# Redesigning a helical minibinder against a ProQ/FINO family protein

The target was a ProQ/FINO family protein from an unclassified Ensifer, possibly just one domain of it: MRDRPSPTRAFKGSSGQVLAREKDVSRGAAINELLTRRIAVLPANVGDPIQPFALGLWKEIRCLLKPELSVSTLRKATGCYVYSRGYQLAMAQPGSVRYDINGLPVETVSDNDRLSAQIIHARLRTGSTRKTP

The starting binder had 77 residues: SEEEEEEDAKEDTLAMIEYFEHMVKEVEDDKELAEELLAEMEETLEEFKQANLPEKFIKELEKTLNKLIKEVKKRLQ

Structure prediction before any mutation:
Amino acid sequence: MRDRPSPTRAFKGSSGQVLAREKDVSRGAAINELLTRRIAVLPANVGDPIQPFALGLWKEIRCLLKPELSVSTLRKATGCYVYSRGYQLAMAQPGSVRYDINGLPVETVSDNDRLSAQIIHARLRTGSTRKTP
Amino acid sequence: SEEEEEEDAKEDTLAMIEYFEHMVKEVEDDKELAEELLAEMEETLEEFKQANLPEKFIKELEKTLNKLIKEVKKRLQ
Repeated sequence: MRDRPSPTRAFKGSSGQVLAREKDVSRGAAINELLTRRIAVLPANVGDPIQPFALGLWKEIRCLLKPELSVSTLRKATGCYVYSRGYQLAMAQPGSVRYDINGLPVETVSDNDRLSAQIIHARLRTGSTRKTP
Repeated sequence: SEEEEEEDAKEDTLAMIEYFEHMVKEVEDDKELAEELLAEMEETLEEFKQANLPEKFIKELEKTLNKLIKEVKKRLQ
């Protein structure tokens, strides 16, 4: 069994990042297009880190929705991004962190949420809606 | 390529199903959120019917989404 890194090491936020692919950037752009301003937490370019959202970020994003657009449209675009393979892989990393709307770290992903992300990522990677017992 | 576009589109539809499965659990007894979620799911169901994806794959998505729709409708009664 391999040694685990110490959870209290001096460096922070450098390990476990997942970098945006072209599709991840496109999903982020689809969200930004619905908002009155762009938000820094979304990847703007291929190679930018995919940054898991802070708990409760939905309410902040919703407040930025263009007034002529429906909340349902924003919720679907956000869901497509959050439940993508790249996002769930970023959530699943050891030491993964959640970020505020400005792209600044605010807390670690809980063990339960990290485990859930691992399970979801595995399902997305196999391309199946069926659950394996 | 067409194959990459199809796989990307499949990933998007699977992500939407994961999102809806999560949201059905999260709305609990909030009637307004449940009604919004129901409208989203019904709109997405119609989008699935028009998707340029293999019919067998789409039928499986529709089956799953219809089960979620029924669950939410039951809560709204």

The site was largely helical and rich in positive charge. Binder helix 1 ran past target Lys23, Arg27 and Arg85, across Cys80 and Tyr83, and alongside Ile120 and Arg123. Helix 2 faced target Ser72, Arg75 and Lys76.

Every structure and binding effect here came from computation, not measurement. Each step made substitutions in the reference, the best binder so far, and was compared against it.

## Step 1: Met16Leu and Glu18Lys

On helix 1, Met16 rested against target Lys76 and Cys80, while Glu18 touched target Tyr83 and Ile120 and formed a salt bridge with Arg123. The variant was predicted to bind worse and was dropped. It had no reliable placement on the target. Lysine may have repelled that arginine, though the substitutions were not separated here.

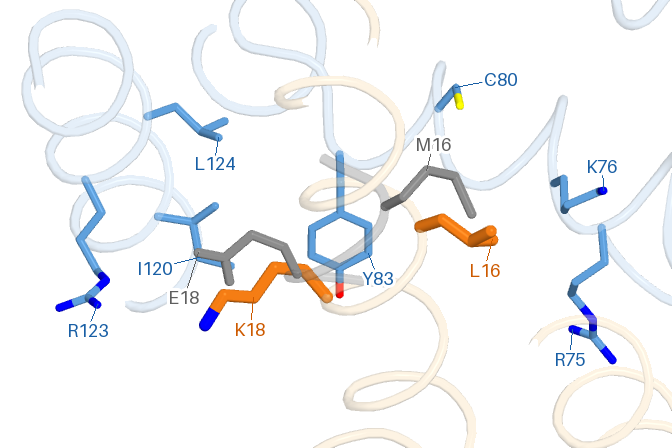
Glu18Lys and Met16Leu near target Lys76, Cys80, Tyr83 and Arg123, with old side chains gray, new ones orange and target residues blue. Each close-up shows one of several predicted models, with close polar atoms joined by dashes; the text goes by what most predictions agree on, which may be fewer bonds.

## Step 2: Glu18Ile

Glu18, with its salt bridge to target Arg123, became isoleucine. This design was predicted to bind far better and became the reference. Ile18 packed against target Tyr83, Ile120, Arg123 and Leu124. Binder Leu14 also reached that leucine, and binder Glu21 took over the salt bridge. The patch probably suited a nonpolar side chain, with the charge pairing supplied from next door.

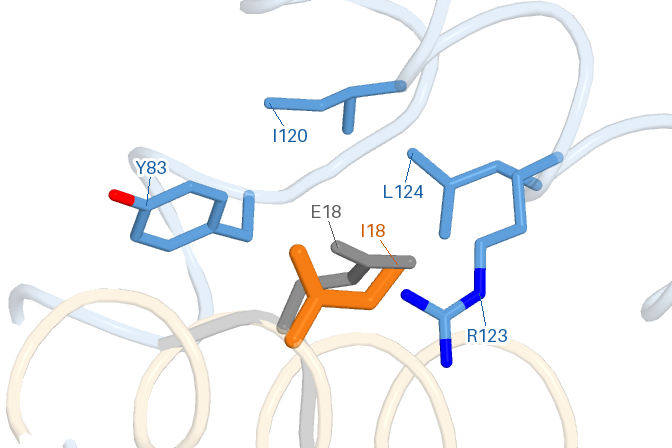
Glu18Ile beside target Tyr83, Ile120, Arg123 and Leu124.

## Step 3: Asp12Glu, Ile18Thr and Thr44Asn

Asp12, on helix 1, paired with target Lys23 and Arg27 and touched Cys80. Ile18 covered its new patch, and Thr44, on helix 2, hydrogen-bonded to target Lys76. Predicted binding was far worse, so the reference stayed. Glu12 kept only target Lys23, Thr18 hydrogen-bonded to target Arg123 but lost Leu124, and Asn44 merely grazed target Lys76. Any of these losses could have mattered.

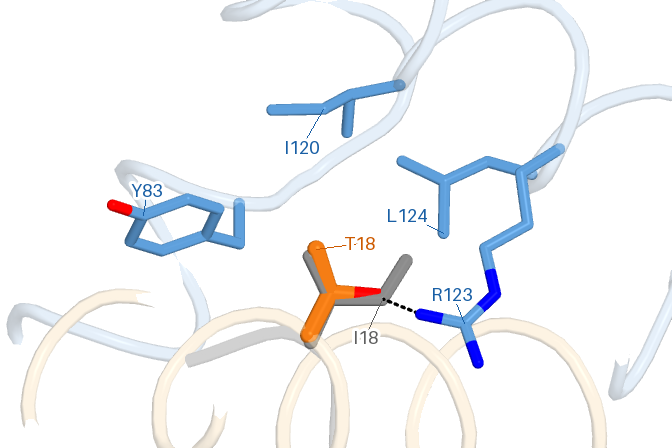
Ile18Thr among target Tyr83, Ile120, Arg123 and Leu124.

## Step 4: Ile17Val and Glu26Lys

Both positions lay on helix 1, where Ile17 just brushed target Arg123 and Glu26 had no lasting contact. The pair was predicted to bind better and was carried forward. Neither new residue steadily touched the target. Binder Glu7 and Lys10 reached target Thr129 and Ser128, respectively, but the contacts offered no clear explanation.

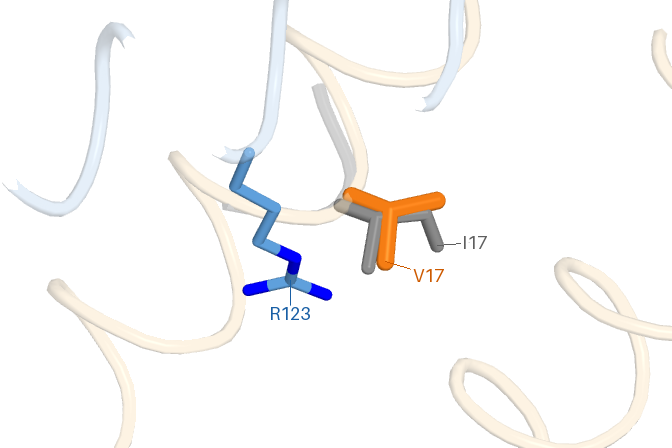
Ile17Val near target Arg123.

## Step 5: Tyr19Thr and Glu36Gln

Tyr19, on helix 1, lay against target Arg75, Gly79 and Tyr83. Glu36, on helix 2, formed a salt bridge with the same arginine. The result was predicted to bind better and took over as reference. Thr19 kept all three neighbors, while Gln36 hardly met target Arg75, against which binder Met23 and Leu37 now packed. Removing the bulky ring may have let the helices settle closer, though either substitution could have contributed.

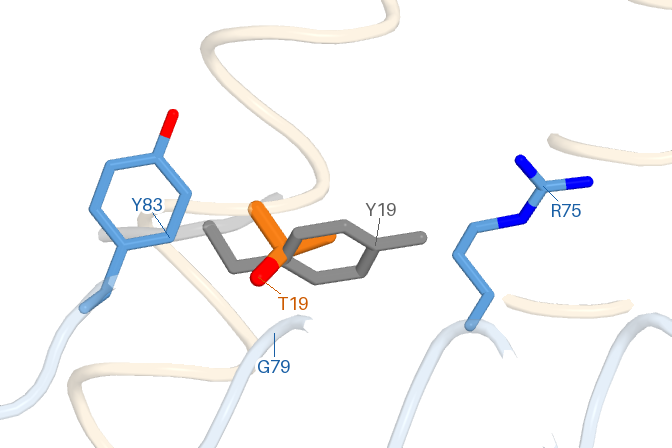
Tyr19Thr against target Arg75, Gly79 and Tyr83.

## Step 6: Met16Leu

Met16 by now touched only target Cys80. With leucine there, predicted binding was about the same, and the reference stood. Leu16 added target Lys76, while binder Glu11 lost its salt bridge to target Arg85. The two similarly sized nonpolar residues seemed interchangeable, pointing to Glu18Lys as the likelier problem in step 1.

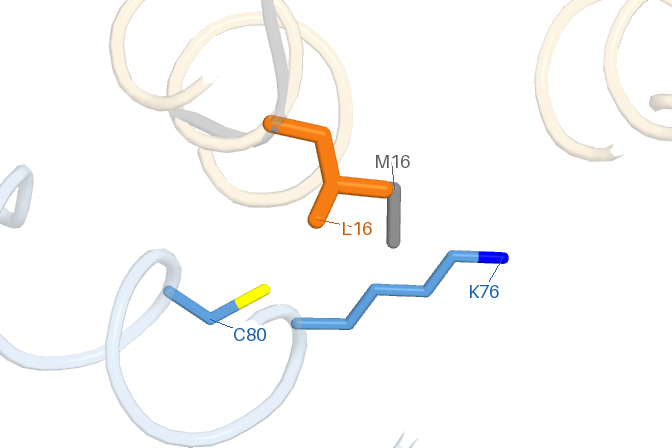
Met16Leu next to target Lys76 and Cys80.

## Step 7: Asp12Asn

Asp12 held salt bridges to target Lys23 and Arg27. The asparagine variant was predicted to bind far worse and was discarded. No convincing complex emerged. Asparagine has nearly the shape of aspartate without its charge, so that charge probably anchored this end of helix 1.

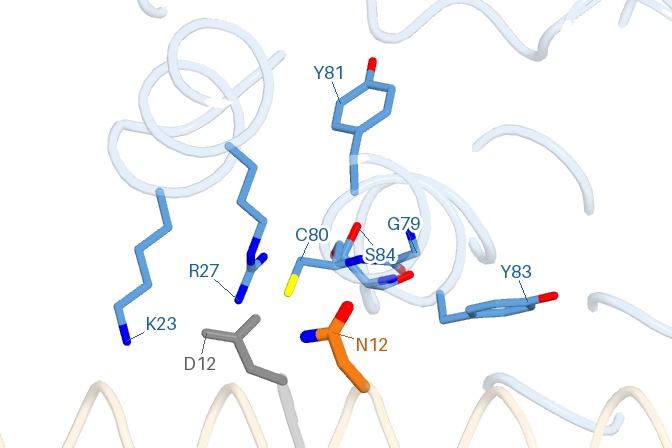
Asp12Asn near target Lys23, Arg27 and Cys80.

## Step 8: Asp8Asn and Leu14Gln

Early in helix 1, Asp8 touched target Lys23 and Leu14 leaned on target Leu124. Together, the substitutions were predicted to bind far worse and were not kept. The binder's placement became uncertain. Losing a negative charge near lysine, making a hydrophobic contact polar, or both could have been responsible.

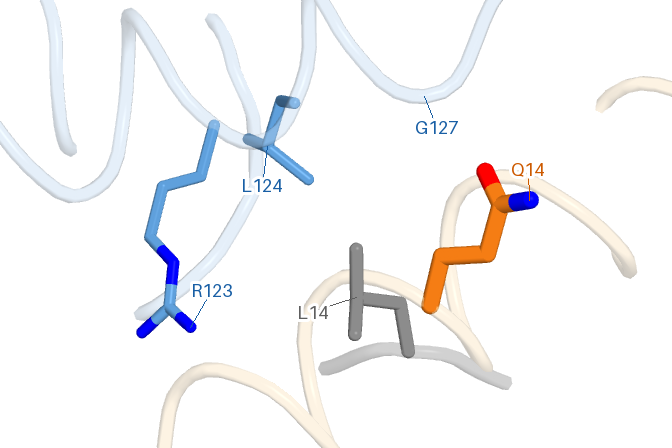
Leu14Gln beside target Arg123, Leu124 and Gly127.

## Step 9: Met16Leu and Gln50Ala

Met16 sat against target Cys80, and Gln50, on helix 2, made no stable target contact. Predicted binding was essentially unchanged, as was the reference. Leu16 again reached target Lys76, and Ala50 stayed clear of the interface, which likely explained its lack of effect.

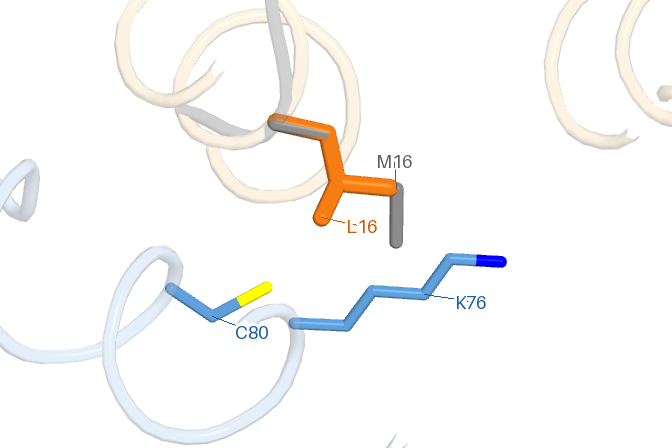
Met16Leu with target Lys76 and Cys80.

## Step 10: Met16Leu, Phe20Tyr and Thr64Lys

Met16 touched target Cys80, whereas neither Phe20 on helix 1 nor Thr64 on helix 3 held a target contact. This combination was predicted to bind better, and all three were carried forward. Leu16 behaved as before, Tyr20 packed against target Arg75, and binder Glu60 reached target Thr129. Lys64 sat near target Arg123 despite their like charges. The tyrosine contact was a plausible benefit, but it was never tested alone.

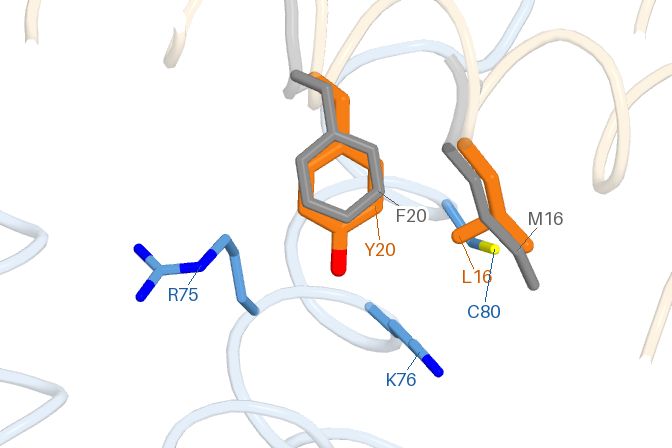
Met16Leu and Phe20Tyr by target Arg75, Lys76 and Cys80.

## Step 11: Asp12Leu, Ala15Trp and Leu16Phe

Along helix 1, Asp12 paired with target Lys23 and Arg27, Ala15 faced target Tyr83, and Leu16 met target Lys76 and Cys80. The trio was predicted to bind far worse and was set aside. It found no dependable binding position. Losing the aspartate's charge might have sufficed, and two large rings may have added crowding.

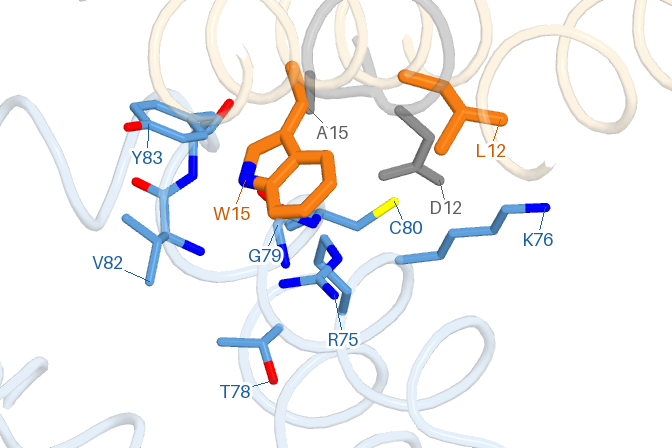
Ala15Trp and Asp12Leu, overlaid on the earlier design's pose, near target Gly79, Cys80 and Tyr83.

## Step 12: Glu7Tyr, Ala15Asp and Leu37Arg

Glu7, on helix 1, had no steady partner, Ala15 touched target Tyr83, and Leu37, on helix 2, lay against target Arg75. The reference remained, since this variant was predicted to bind far worse. Its complex could not be modelled confidently. Aspartate in a close nonpolar contact and arginine facing arginine were both plausible causes.

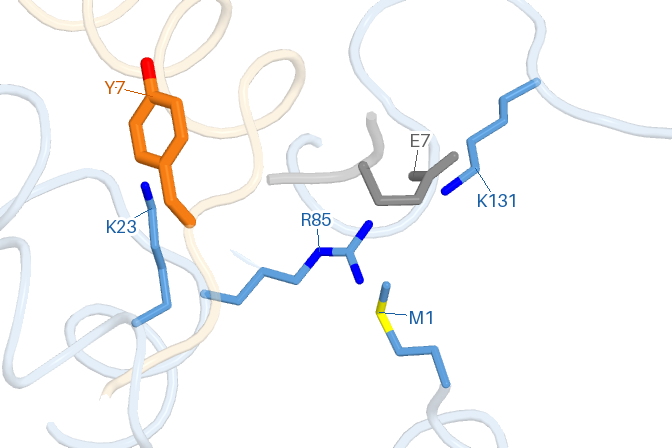
Glu7Tyr, overlaid on the earlier design's pose, with target Met1, Lys23, Arg85 and Lys131.

## Step 13: Leu16Phe, Leu37Glu and Glu40Phe

Leu16 touched target Lys76 and Cys80, and Leu37 touched target Arg75. Glu40, on helix 2, met target Ser72 and formed a salt bridge with Arg75. Binding was predicted to be far worse, and the variant was dropped. The binder shifted, putting Phe16 on target Tyr83 and Phe40 on target Arg75 and Lys76, with Glu37 supplying the salt bridge. The rings may have displaced helix 1, where Glu11, Asp12 and Leu14 all lost contacts.

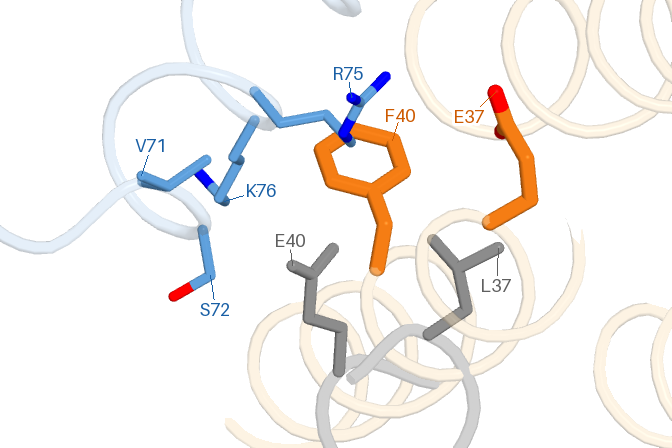
Glu40Phe and Leu37Glu near target Ser72, Arg75 and Lys76.

## Step 14: Ile18Trp and Glu40Asp

Ile18 rested on target Tyr83 and Arg123, while Glu40 reached target Ser72 and Arg75. These substitutions were predicted to bind far worse and went no further. Trp18 traded target Tyr83 for Leu124, which binder Leu14 lost. Asp40 hydrogen-bonded to target Ser72 but missed the arginine. The ring may have been too large, the acid too short, or both.

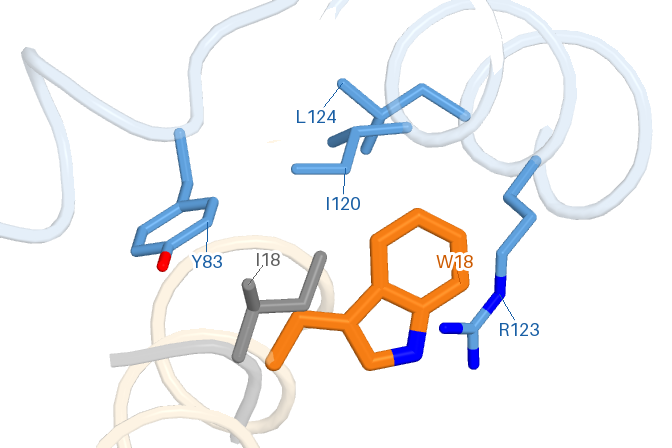
Ile18Trp among target Tyr83, Ile120, Arg123 and Leu124.

## Step 15: Ala15Ser, Glu47Asp and Phe57Tyr

Ala15 touched target Tyr83, Glu47 on helix 2 paired with target Lys76, and Phe57 on helix 3 skimmed target Ser128 and Thr129. The variant was predicted to bind worse, leaving the reference in place. Ser15 added a hydrogen bond to the backbone of target Tyr83, Asp47 kept its salt bridge, and Tyr57 made no steady contact. Losses elsewhere, including the bond from binder Thr44 to target Lys76, may have outweighed the addition.

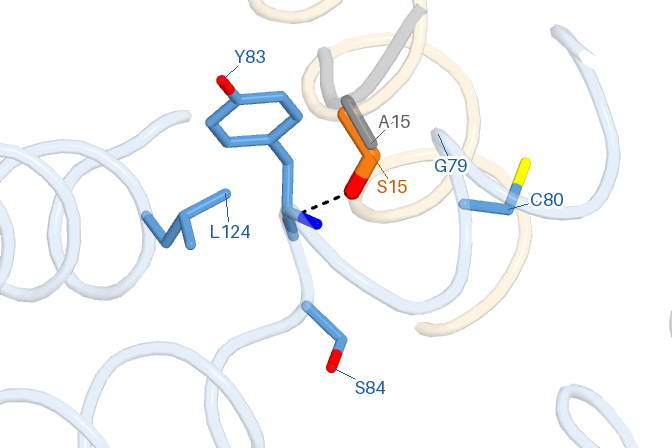
Ala15Ser beside target Gly79, Cys80, Tyr83 and Ser84.

## Step 16: Ile18Tyr and Met23Leu

On helix 1, Ile18 contacted target Tyr83 and Arg123, and Met23 contacted target Arg75. This pair was predicted to bind worse and was not adopted. Both positions kept those partners, and Tyr18 added target Leu124 and a hydrogen bond to the Ser128 backbone. However, binder Glu21 lost its salt bridge and binder Thr19 lost target Arg75. The larger ring may have disturbed its neighbors, though Met23Leu could have shared the blame.

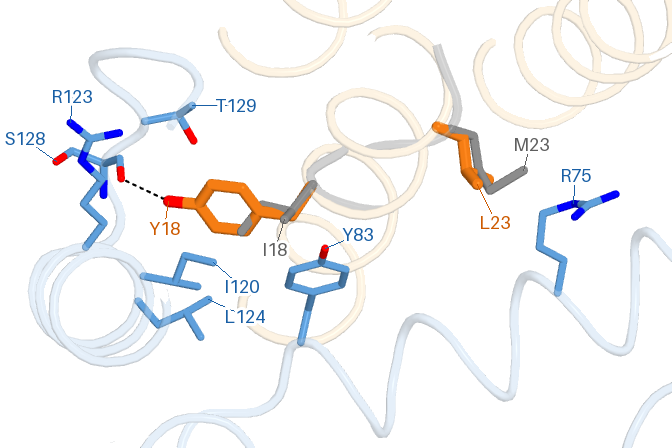
Ile18Tyr and Met23Leu with target Arg75, Tyr83, Arg123, Leu124 and Ser128.

## The final design

The best design overall came from step 10: SEEEEEEDAKEDTLALVITYEHMVKKVEDDKELAEQLLAEMEETLEEFKQANLPEKFIKELEKKLNKLIKEVKKRLQ

It carried Met16Leu, Ile17Val, Glu18Ile, Tyr19Thr, Phe20Tyr, Glu26Lys, Glu36Gln and Thr64Lys. It was predicted to bind far better than the start, with a confidently modelled interface.

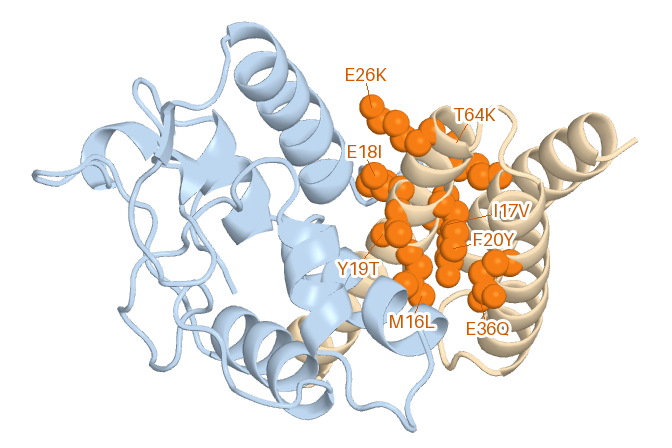
The final complex, with the target pale blue, the binder pale orange and side chains that differ from the start as orange spheres.

## What this target wants

The predictions favored a compact, mostly nonpolar center on helix 1, flanked by acids. The clearest evidence, from single substitutions, supported isoleucine at binder position 18, against target Tyr83 and Arg123, and aspartate at 12, between target Lys23 and Arg27. Leucine or methionine served equally at 16.

Combined substitutions gave weaker support for binder Leu14 against target Leu124, small Ala15 and Thr19 by target Tyr83, and Tyr20, Met23 and Leu37 around target Arg75. Binder glutamates completed the modelled interface: Glu11 paired with target Arg27 and Arg85, Glu21 with Arg123, Glu40 with Arg75, and Glu43 and Glu47 with Lys76.

Above all, the predictions argued against neutralizing binder Asp12. They also disfavored variants with large rings at binder positions 15, 16 or 18, polar residues at 14, 15 or 18, or a replacement for Glu40, although most of those changes came with others.